# Design review: a nanobody against an RpiR-family regulator

The target is an RpiR-family transcriptional regulator from Enterobacteriaceae.

Target sequence: MNGLLRIRQRYQGLAQSDKKLADYLLLQPDTARHLSSQQLANEAGVSQSSVVKFAQKLGYKGFPALKLALSEALASQPESPSVPIHNQIRGDDPLRLVGEKTD

Starting nanobody, numbered sequentially along the chain: QLQLVESGGGLVQAGGSMRLSCAASGFSDLDIMGWHRQAPGKQRELVAKILNGFTAYDDSVKGRFTISRDNTKNTVYLQMNSLKVEDTAVYYCAAVDLGRLRLEYYWGQGTQVTVSS

Co-folded model of the target and the binder:
Amino acid sequence: MNGLLRIRQRYQGLAQSDKKLADYLLLQPDTARHLSSQQLANEAGVSQSSVVKFAQKLGYKGFPALKLALSEALASQPESPSVPIHNQIRGDDPLRLVGEKTD
Amino acid sequence: QLQLVESGGGLVQAGGSMRLSCAASGFSDLDIMGWHRQAPGKQRELVAKILNGFTAYDDSVKGRFTISRDNTKNTVYLQMNSLKVEDTAVYYCAAVDLGRLRLEYYWGQGTQVTVSS
Repeated sequence: MNGLLRIRQRYQGLAQSDKKLADYLLLQPDTARHLSSQQLANEAGVSQSSVVKFAQKLGYKGFPALKLALSEALASQPESPSVPIHNQIRGDDPLRLVGEKTD
Repeated sequence: QLQLVESGGGLVQAGGSMRLSCAASGFSDLDIMGWHRQAPGKQRELVAKILNGFTAYDDSVKGRFTISRDNTKNTVYLQMNSLKVEDTAVYYCAAVDLGRLRLEYYWGQGTQVTVSS
């Protein structure tokens, strides 16, 4: 399952530290896939053990597996549309389609 | 009914400041909000985005632009300082509703920003 989709599907039921991680990953998945678990913990304002546990709650063995799932999710992006999109689902990275993947 | 309405665009001299506003109706506090811009003959590009206190900026605007959000009014702002002619573009407000299983993207109509030398 797409890692960003898993985060979105579970978002409503997340505890506070899990929501901080979810928010960071949803906002900056390309940046996050290049971080260690300790670097992500620092950026999101949580403990490193919270990062590992978060990945496990999503069904991954640990953060490296979650990072691979984020990379796979980002690789599935279609070309960015140049026109407004209403009530449509495109890829799994919020706002990615219009600016994040320039090169 | 989900709606994004931009305001605050216009003409400004280089080195000046301008603040854009985007009034969002029907969105929750959990939605990602952002600003994009499209210069003549170029593709629309991300300027800034915000979710629950986390922000991200395009490198070309870091240190000059600030995105902020007033959750009580469901309004997002883009404060633009030290404006350059290269910042001339149509600026679009954008949002994503994270509260739904389906990812839904929403755009405003855009507001023109023109920076003269």

None of these binders has been made or tested; all structures and binding effects are predictions.

## Step 1: Ile32Leu/Phe54Ile

Placed in the starting design, Ile32Leu/Phe54Ile is predicted to be very unfavorable to binding. Originally, Ile32 in the binder's CDR1 touches target Leu27, and Phe54 in CDR2 lies against target Asp23, Tyr24 and Ala44. The variant has no reliable placement. Isoleucine may cover that patch less well than a flat ring, though either mutation could be responsible. Neither is kept.

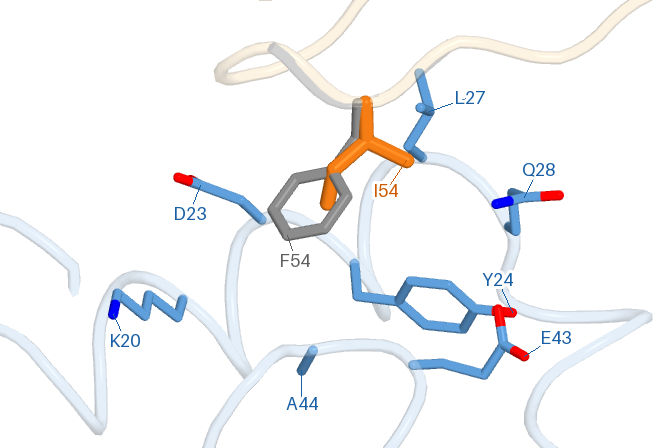
Phe54Ile overlaid on the earlier pose near target Asp23, Tyr24 and Ala44, with the old side chain gray, the new one orange and target residues blue. Here and below, any dashes link polar atoms that lie close in one sampled model; some don't hold up in repeat predictions, and the text doesn't count them.

## Step 2: Met33Trp/Tyr105Glu

With Met33Trp/Tyr105Glu in place, modelled engagement is worse than for the running best, still the starting design. Binder Met33 has no steady target contact, while Tyr105 in CDR3 rests on target Pro94 and Leu95. The variant's pose is uncertain. Glutamate may suit those nonpolar partners poorly, or tryptophan may crowd the binder itself.

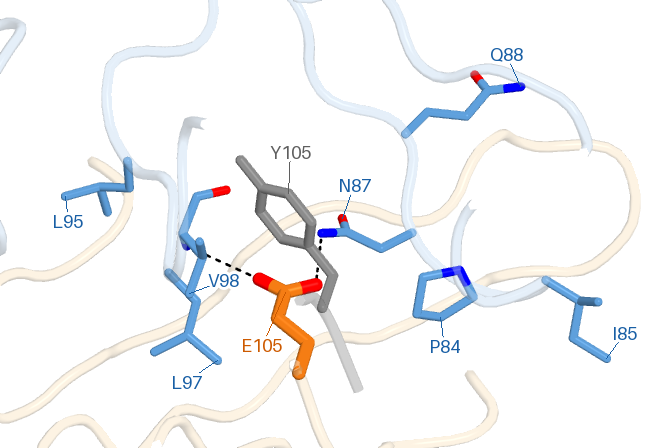
Tyr105Glu with target Leu95, Leu97 and Val98.

## Step 3: Leu30Phe/Val96Ile

With Leu30Phe/Val96Ile, the predicted complex seems much more tightly bound. Binder Leu30 touches only target Tyr11, whereas Phe30 also reaches Arg8 and Leu26. Binder Val96 has no steady partner, but the longer Ile96 meets target Pro94. The pose shifts, and binder Leu98 stops resting against target Arg8. Added nonpolar coverage plausibly explains the gain, and this pair becomes the running best.

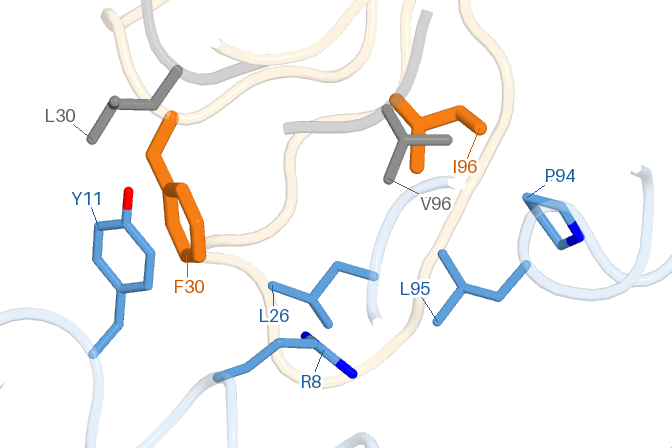
Leu30Phe/Val96Ile with target Arg8, Tyr11, Leu26 and Pro94.

## Step 4: Tyr57Thr/Ile96Phe

The binder is changed by Tyr57Thr/Ile96Phe, and what follows for predicted binding is severe impairment. Beforehand, binder Ile96 touches target Pro94 and binder Tyr57 has no consistent contact. Afterward, no dependable pose emerges. A ring may be too bulky at position 96, or Tyr57 may support the binder's own fold.

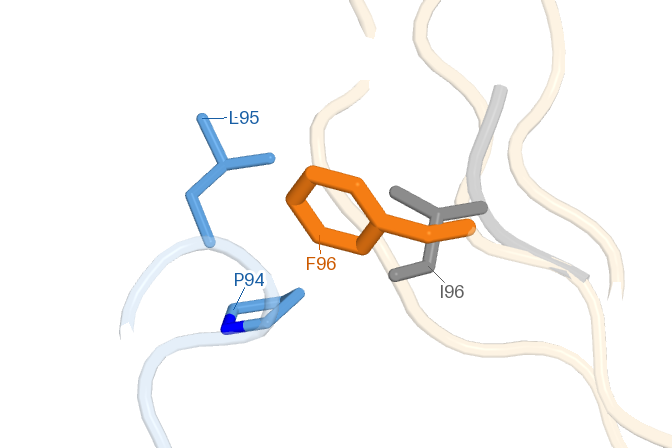
Ile96Phe overlaid on the earlier pose beside target Pro94 and Leu95.

## Step 5: Phe30Leu/Arg102Pro

It seems that Phe30Leu/Arg102Pro, placed in the running best, is inconsequential for predicted binding. Binder Leu30 keeps target Tyr11 but gives up Arg8 and Leu26, while a shifted pose returns binder Leu98 to target Arg8, perhaps in compensation. Binder position 102 has no steady contact either way. This hints that Ile96 matters in step 3, although Pro102 clouds the comparison. The pair is not adopted.

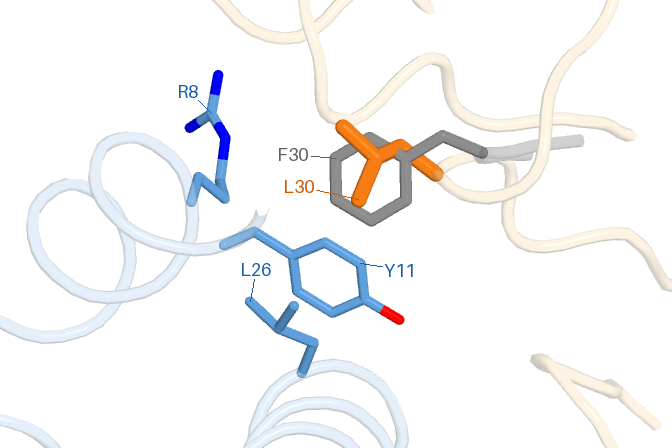
Phe30Leu with target Arg8, Tyr11 and Leu26.

## Step 6: Arg100Ser/Leu103Glu

With Arg100Ser/Leu103Glu in place, the target is predicted to be engaged far worse than by the running best. Binder position 100 retains its backbone hydrogen bond to target Arg8. Binder Leu103 touches target Arg8 and Leu95; its glutamate replacement stays against Arg8 and adds a salt bridge, but loses Leu95 in a different pose. The charge pair may not repay the cost of removing water from glutamate.

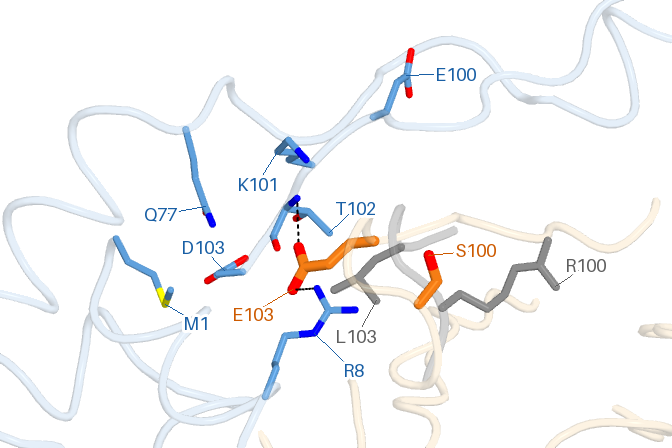
Arg100Ser/Leu103Glu with target Met1, Arg8 and Gln77.

## Step 7: Ile32Leu/Leu51Asn

With Ile32Leu/Leu51Asn, the modelled complex seems much more loosely bound. Binder Ile32 and Leu51 both lean on target Leu27, and Leu51 also meets target Asp23. The variant cannot be placed with confidence. Polar asparagine probably makes a poor cover for Leu27, though the altered branching at binder position 32 may contribute.

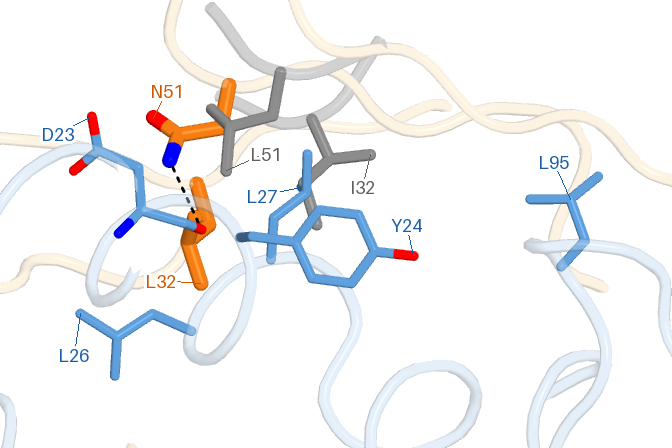
Ile32Leu/Leu51Asn with target Asp23 and Leu27.

## Step 8: Phe54Tyr/Tyr105Asp

The binder takes Phe54Tyr/Tyr105Asp, and a large impairment of computed binding follows. In the running best, Phe54 contacts target Lys20, Asp23, Tyr24 and Ala44, and binder Tyr105 contacts target Pro94. The new pose is unresolved. Burying a hydroxyl at position 54 could be costly, as could setting a short, charged side chain against proline.

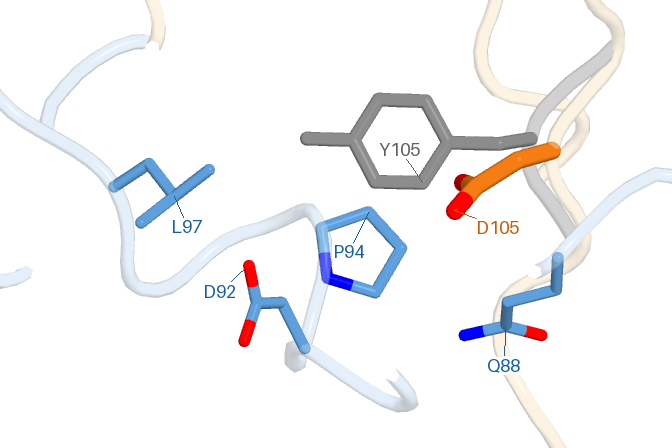
Tyr105Asp overlaid on the earlier pose near target Asp92 and Pro94.

## Step 9: Phe30Tyr/Leu103Val

Placed in the running best, Phe30Tyr/Leu103Val seems strongly unfavorable to predicted binding. Binder Phe30 sits against target Arg8, Tyr11 and Leu26, and binder Leu103 against target Arg8 and Leu95. No trustworthy pose results. The added hydroxyl may lack a partner, or valine may be too short to replace leucine.

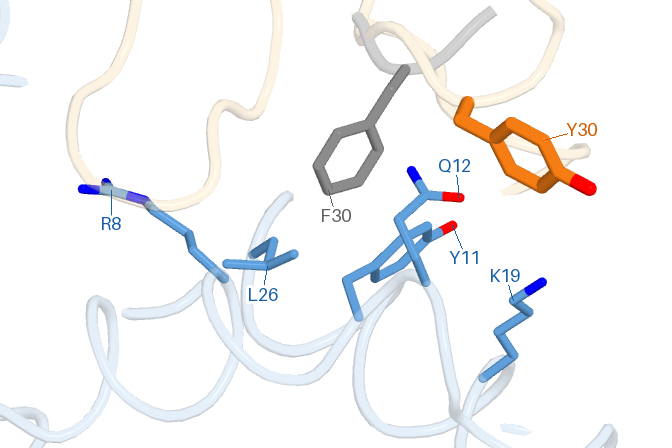
Phe30Tyr with target Arg8, Tyr11 and Leu26.

## Step 10: Ile96Phe/Leu103Ile

With Ile96Phe/Leu103Ile in place, computed engagement is far worse than for the running best. The original binder residues cover target Pro94, Arg8 and Leu95 between them, while the variant finds no convincing position. Both replacements are hydrophobic, so shape is the likely problem. Phe96 also appears in step 4, but neither step isolates it.

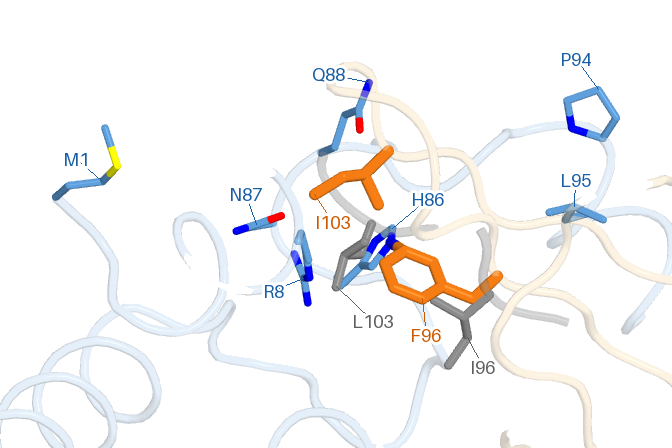
Ile96Phe/Leu103Ile with target Arg8, Pro94 and Leu95.

## Step 11: Leu101Asn/Leu103Arg

With Leu101Asn/Leu103Arg, the predicted complex seems far looser. The pose shifts, and binder position 101 trades a backbone hydrogen bond to target Arg8 for a glancing contact with target Leu5. Binder position 103 leaves target Arg8 and Leu95 for Gln77. Repulsion between the new arginine and target Arg8 could be displacing the loop.

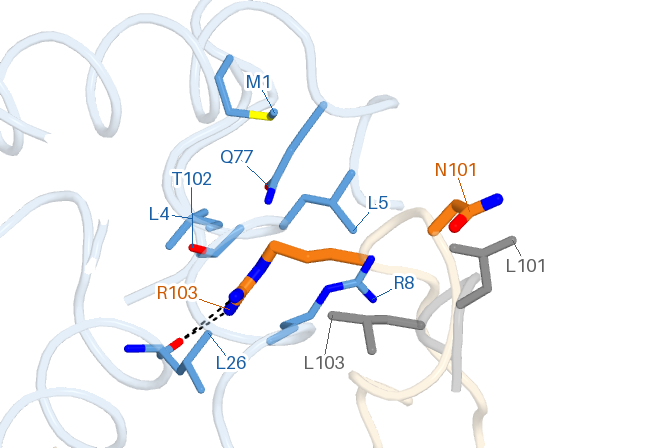
Leu101Asn/Leu103Arg with target Leu5, Arg8 and Gln77.

## Step 12: Asn52Leu/Tyr105Met

The binder is changed by Asn52Leu/Tyr105Met, and the expected result is greatly impaired binding. Binder Asn52 hydrogen-bonds to target Tyr11 and Asp23, which a leucine side chain cannot do. Methionine meanwhile replaces the ring against target Pro94 with a flexible chain. The missing hydrogen bonds are a plausible cause, but the variant's pose is too uncertain to tell.

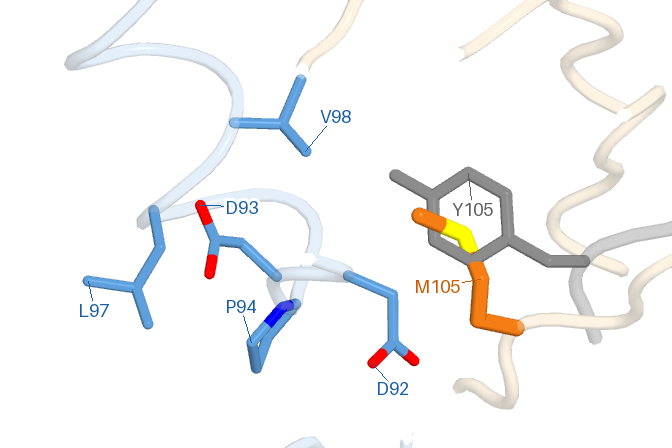
Tyr105Met with target Pro94, Leu97 and Val98.

## Step 13: Asp31Ser/Asn52His

It seems that Asp31Ser/Asn52His, placed in the running best, is favorable to predicted binding. Binder His52 preserves the hydrogen bonds to target Tyr11 and Asp23, and now lies against Tyr11 as well as Asp23. The pose shifts, bringing binder Leu98 against target Arg8.

Histidine may help by combining polar atoms with a flat surface. Binder position 31 has no steady contact before or after, but removing its charge could act indirectly. Both mutations join the running best.

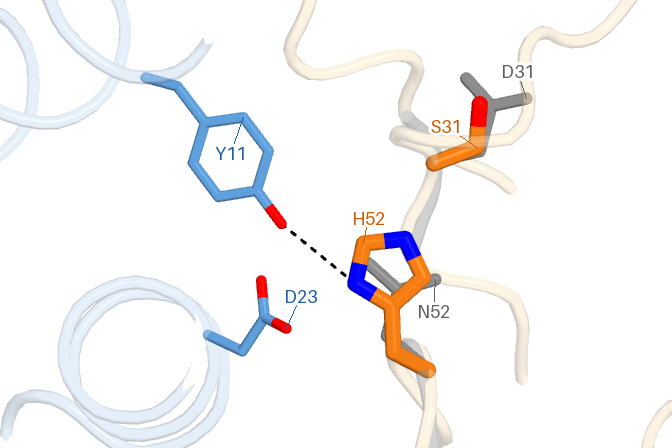
Asp31Ser/Asn52His with target Tyr11 and Asp23.

## Step 14: Leu98Trp/Arg102Glu

With Leu98Trp/Arg102Glu in place, modelled engagement is far worse than for the new running best. Binder Trp98 keeps leucine's contacts with target Arg8 and Leu26 and adds Tyr11, but loses the backbone hydrogen bond to Arg8. In the shifted pose, binder Leu51 gains target Leu26. Bulk may pull the backbone out of position, or the charge reversal at binder position 102 may matter despite its lack of steady contact.

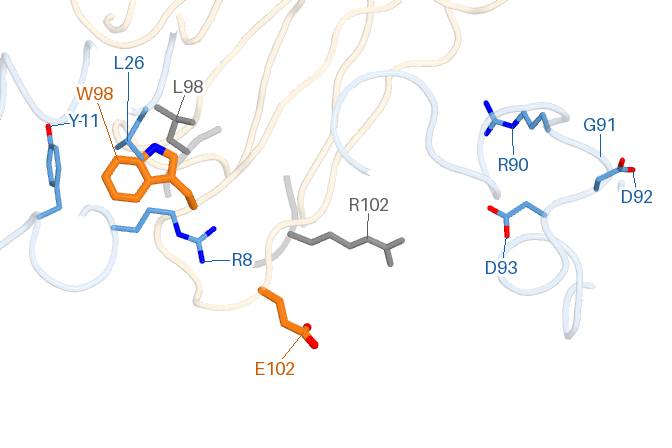
Leu98Trp/Arg102Glu with target Arg8, Tyr11, Leu26 and Asp92.

## Step 15: Phe30Ser/Tyr105Asn

With Phe30Ser/Tyr105Asn, the computed complex seems much more loosely bound. Binder Ser30 retains only target Tyr11, and binder Asn105 loses the tyrosine's contact, by now with target Pro81. As the pose shifts, binder Leu98 gains target Tyr11, but binder His52 loses its hydrogen bond to that residue. The backbone bonds from binder Leu98 and Arg100 to target Arg8 also disappear, suggesting that one or both rings brace the polar network.

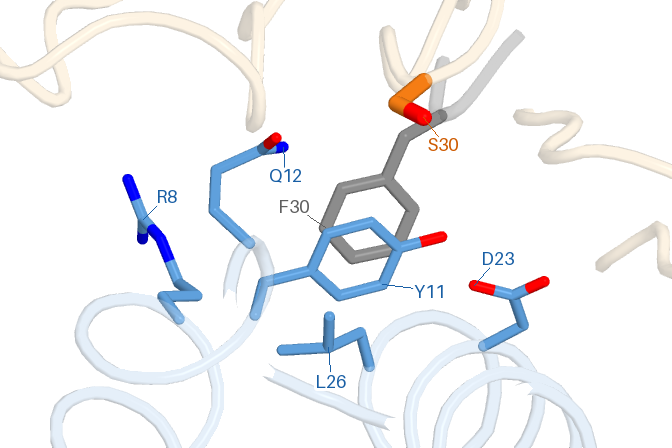
Phe30Ser with target Arg8, Tyr11 and Leu26.

## Step 16: Ile32Leu/Phe54Val

The binder receives Ile32Leu/Phe54Val, and what follows for predicted binding is impairment. Binder Val54 keeps target Asp23 and Tyr24 and gains Leu27, but loses Lys20 and Ala44. Binder Leu32 keeps target Leu27 and adds Leu95 and Leu97. The shifted pose also brings binder His36, Leu51 and Tyr105 to target Leu97, Leu26 and Arg96, respectively. These additions may not make up for the lost ring, although Ile32Leu could share the blame.

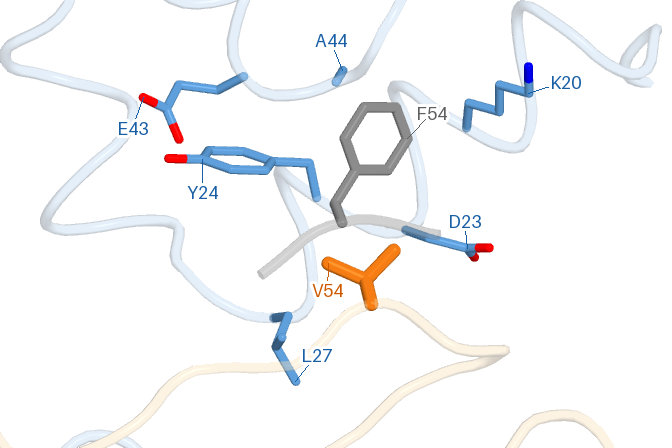
Phe54Val with target Lys20, Asp23, Tyr24, Leu27 and Ala44.

## Step 17: Phe30Leu/Arg102Leu

Placed in the running best, Phe30Leu/Arg102Leu seems to leave predicted binding about the same. Binder Leu30 holds target Tyr11 and Leu26 but loses Arg8, and binder Leu103 gains target Pro78 as the pose shifts. Binder position 102 still has no regular partner. As in step 5, leucine appears adequate at position 30, but the pair is not carried forward.

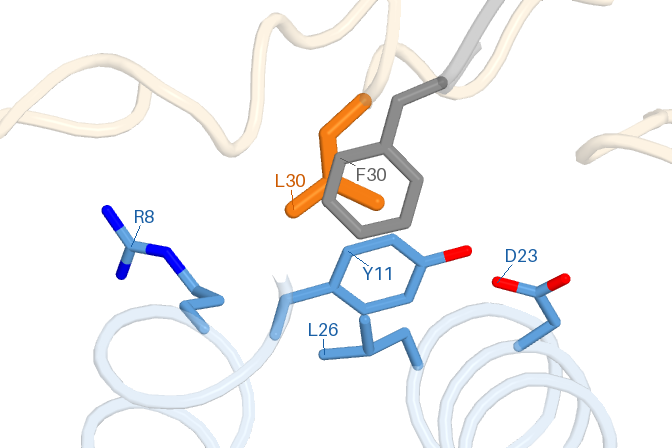
Phe30Leu with target Arg8, Tyr11, Asp23 and Leu26.

## Step 18: His52Ile/Leu103Tyr

With His52Ile/Leu103Tyr in place, the target is expected to be engaged far worse than by the running best. Binder Ile52 only grazes target Tyr11 and Asp23, without histidine's hydrogen bonds. In a shifted pose, binder position 103 leaves target Arg8 for Leu4 and Gln77. Either loss could explain the result.

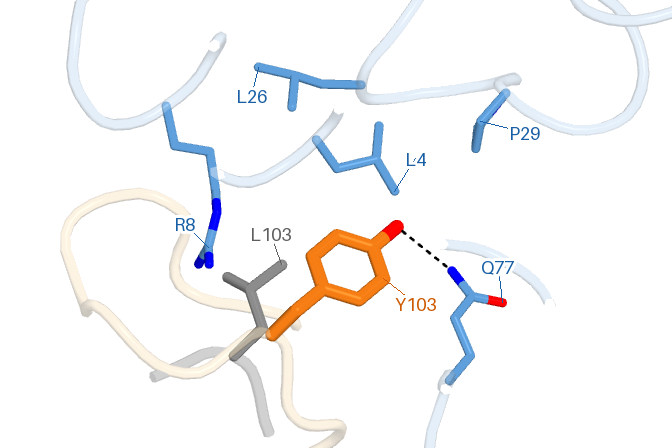
Leu103Tyr, with the old binder overlaid on the new pose, near target Leu4, Arg8 and Gln77.

## The resulting design: Leu30Phe/Asp31Ser/Asn52His/Val96Ile

The best design overall comes from step 13. It is predicted to bind far better than the start, with a confidently modelled interface.

Final sequence: QLQLVESGGGLVQAGGSMRLSCAASGFSDFSIMGWHRQAPGKQRELVAKILHGFTAYDDSVKGRFTISRDNTKNTVYLQMNSLKVEDTAVYYCAAIDLGRLRLEYYWGQGTQVTVSS

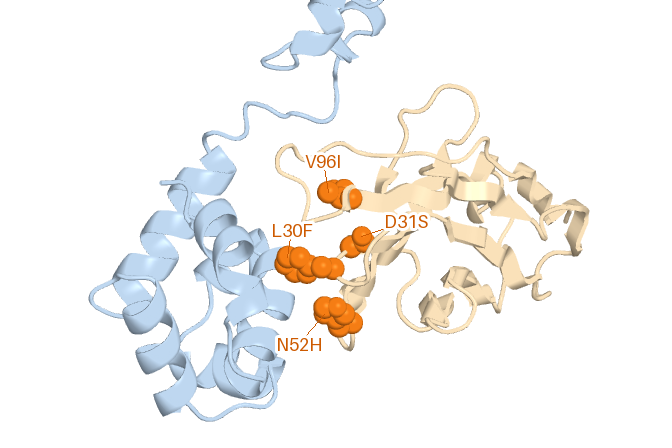
The final complex, with the target pale blue, the binder pale orange and side chains that differ from the start as orange spheres.

## What this target wants

The predictions favor hydrogen bonds surrounded by nonpolar contact. At binder position 52, they favor a side chain that bonds to target Tyr11 and Asp23, with histidine in the best design. Binder Ile32 and Leu51 cover target Leu27, whose backbone hydrogen-bonds to binder Lys49. Binder Phe54 spans target Lys20, Asp23, Tyr24 and Ala44. At binder position 30, either phenylalanine or leucine serves.

In CDR3, the favored arrangement holds target Arg8 with the backbones of binder Leu98 and Arg100 and the side chain of Leu103. Binder Ile96 and Tyr105 are worth retaining, although Ile96 has no steady contact in the final model and Tyr105 changes partners between poses. Binder position 102 appears tolerant of proline or leucine.

The predictions disfavor variants with aliphatic residues at binder positions 52 or 54, polar residues at 30 or 51, large rings at 96 or 98, or any tried replacement of Leu103 or Tyr105. Because every mutation comes paired with another, these preferences at single positions remain inferences.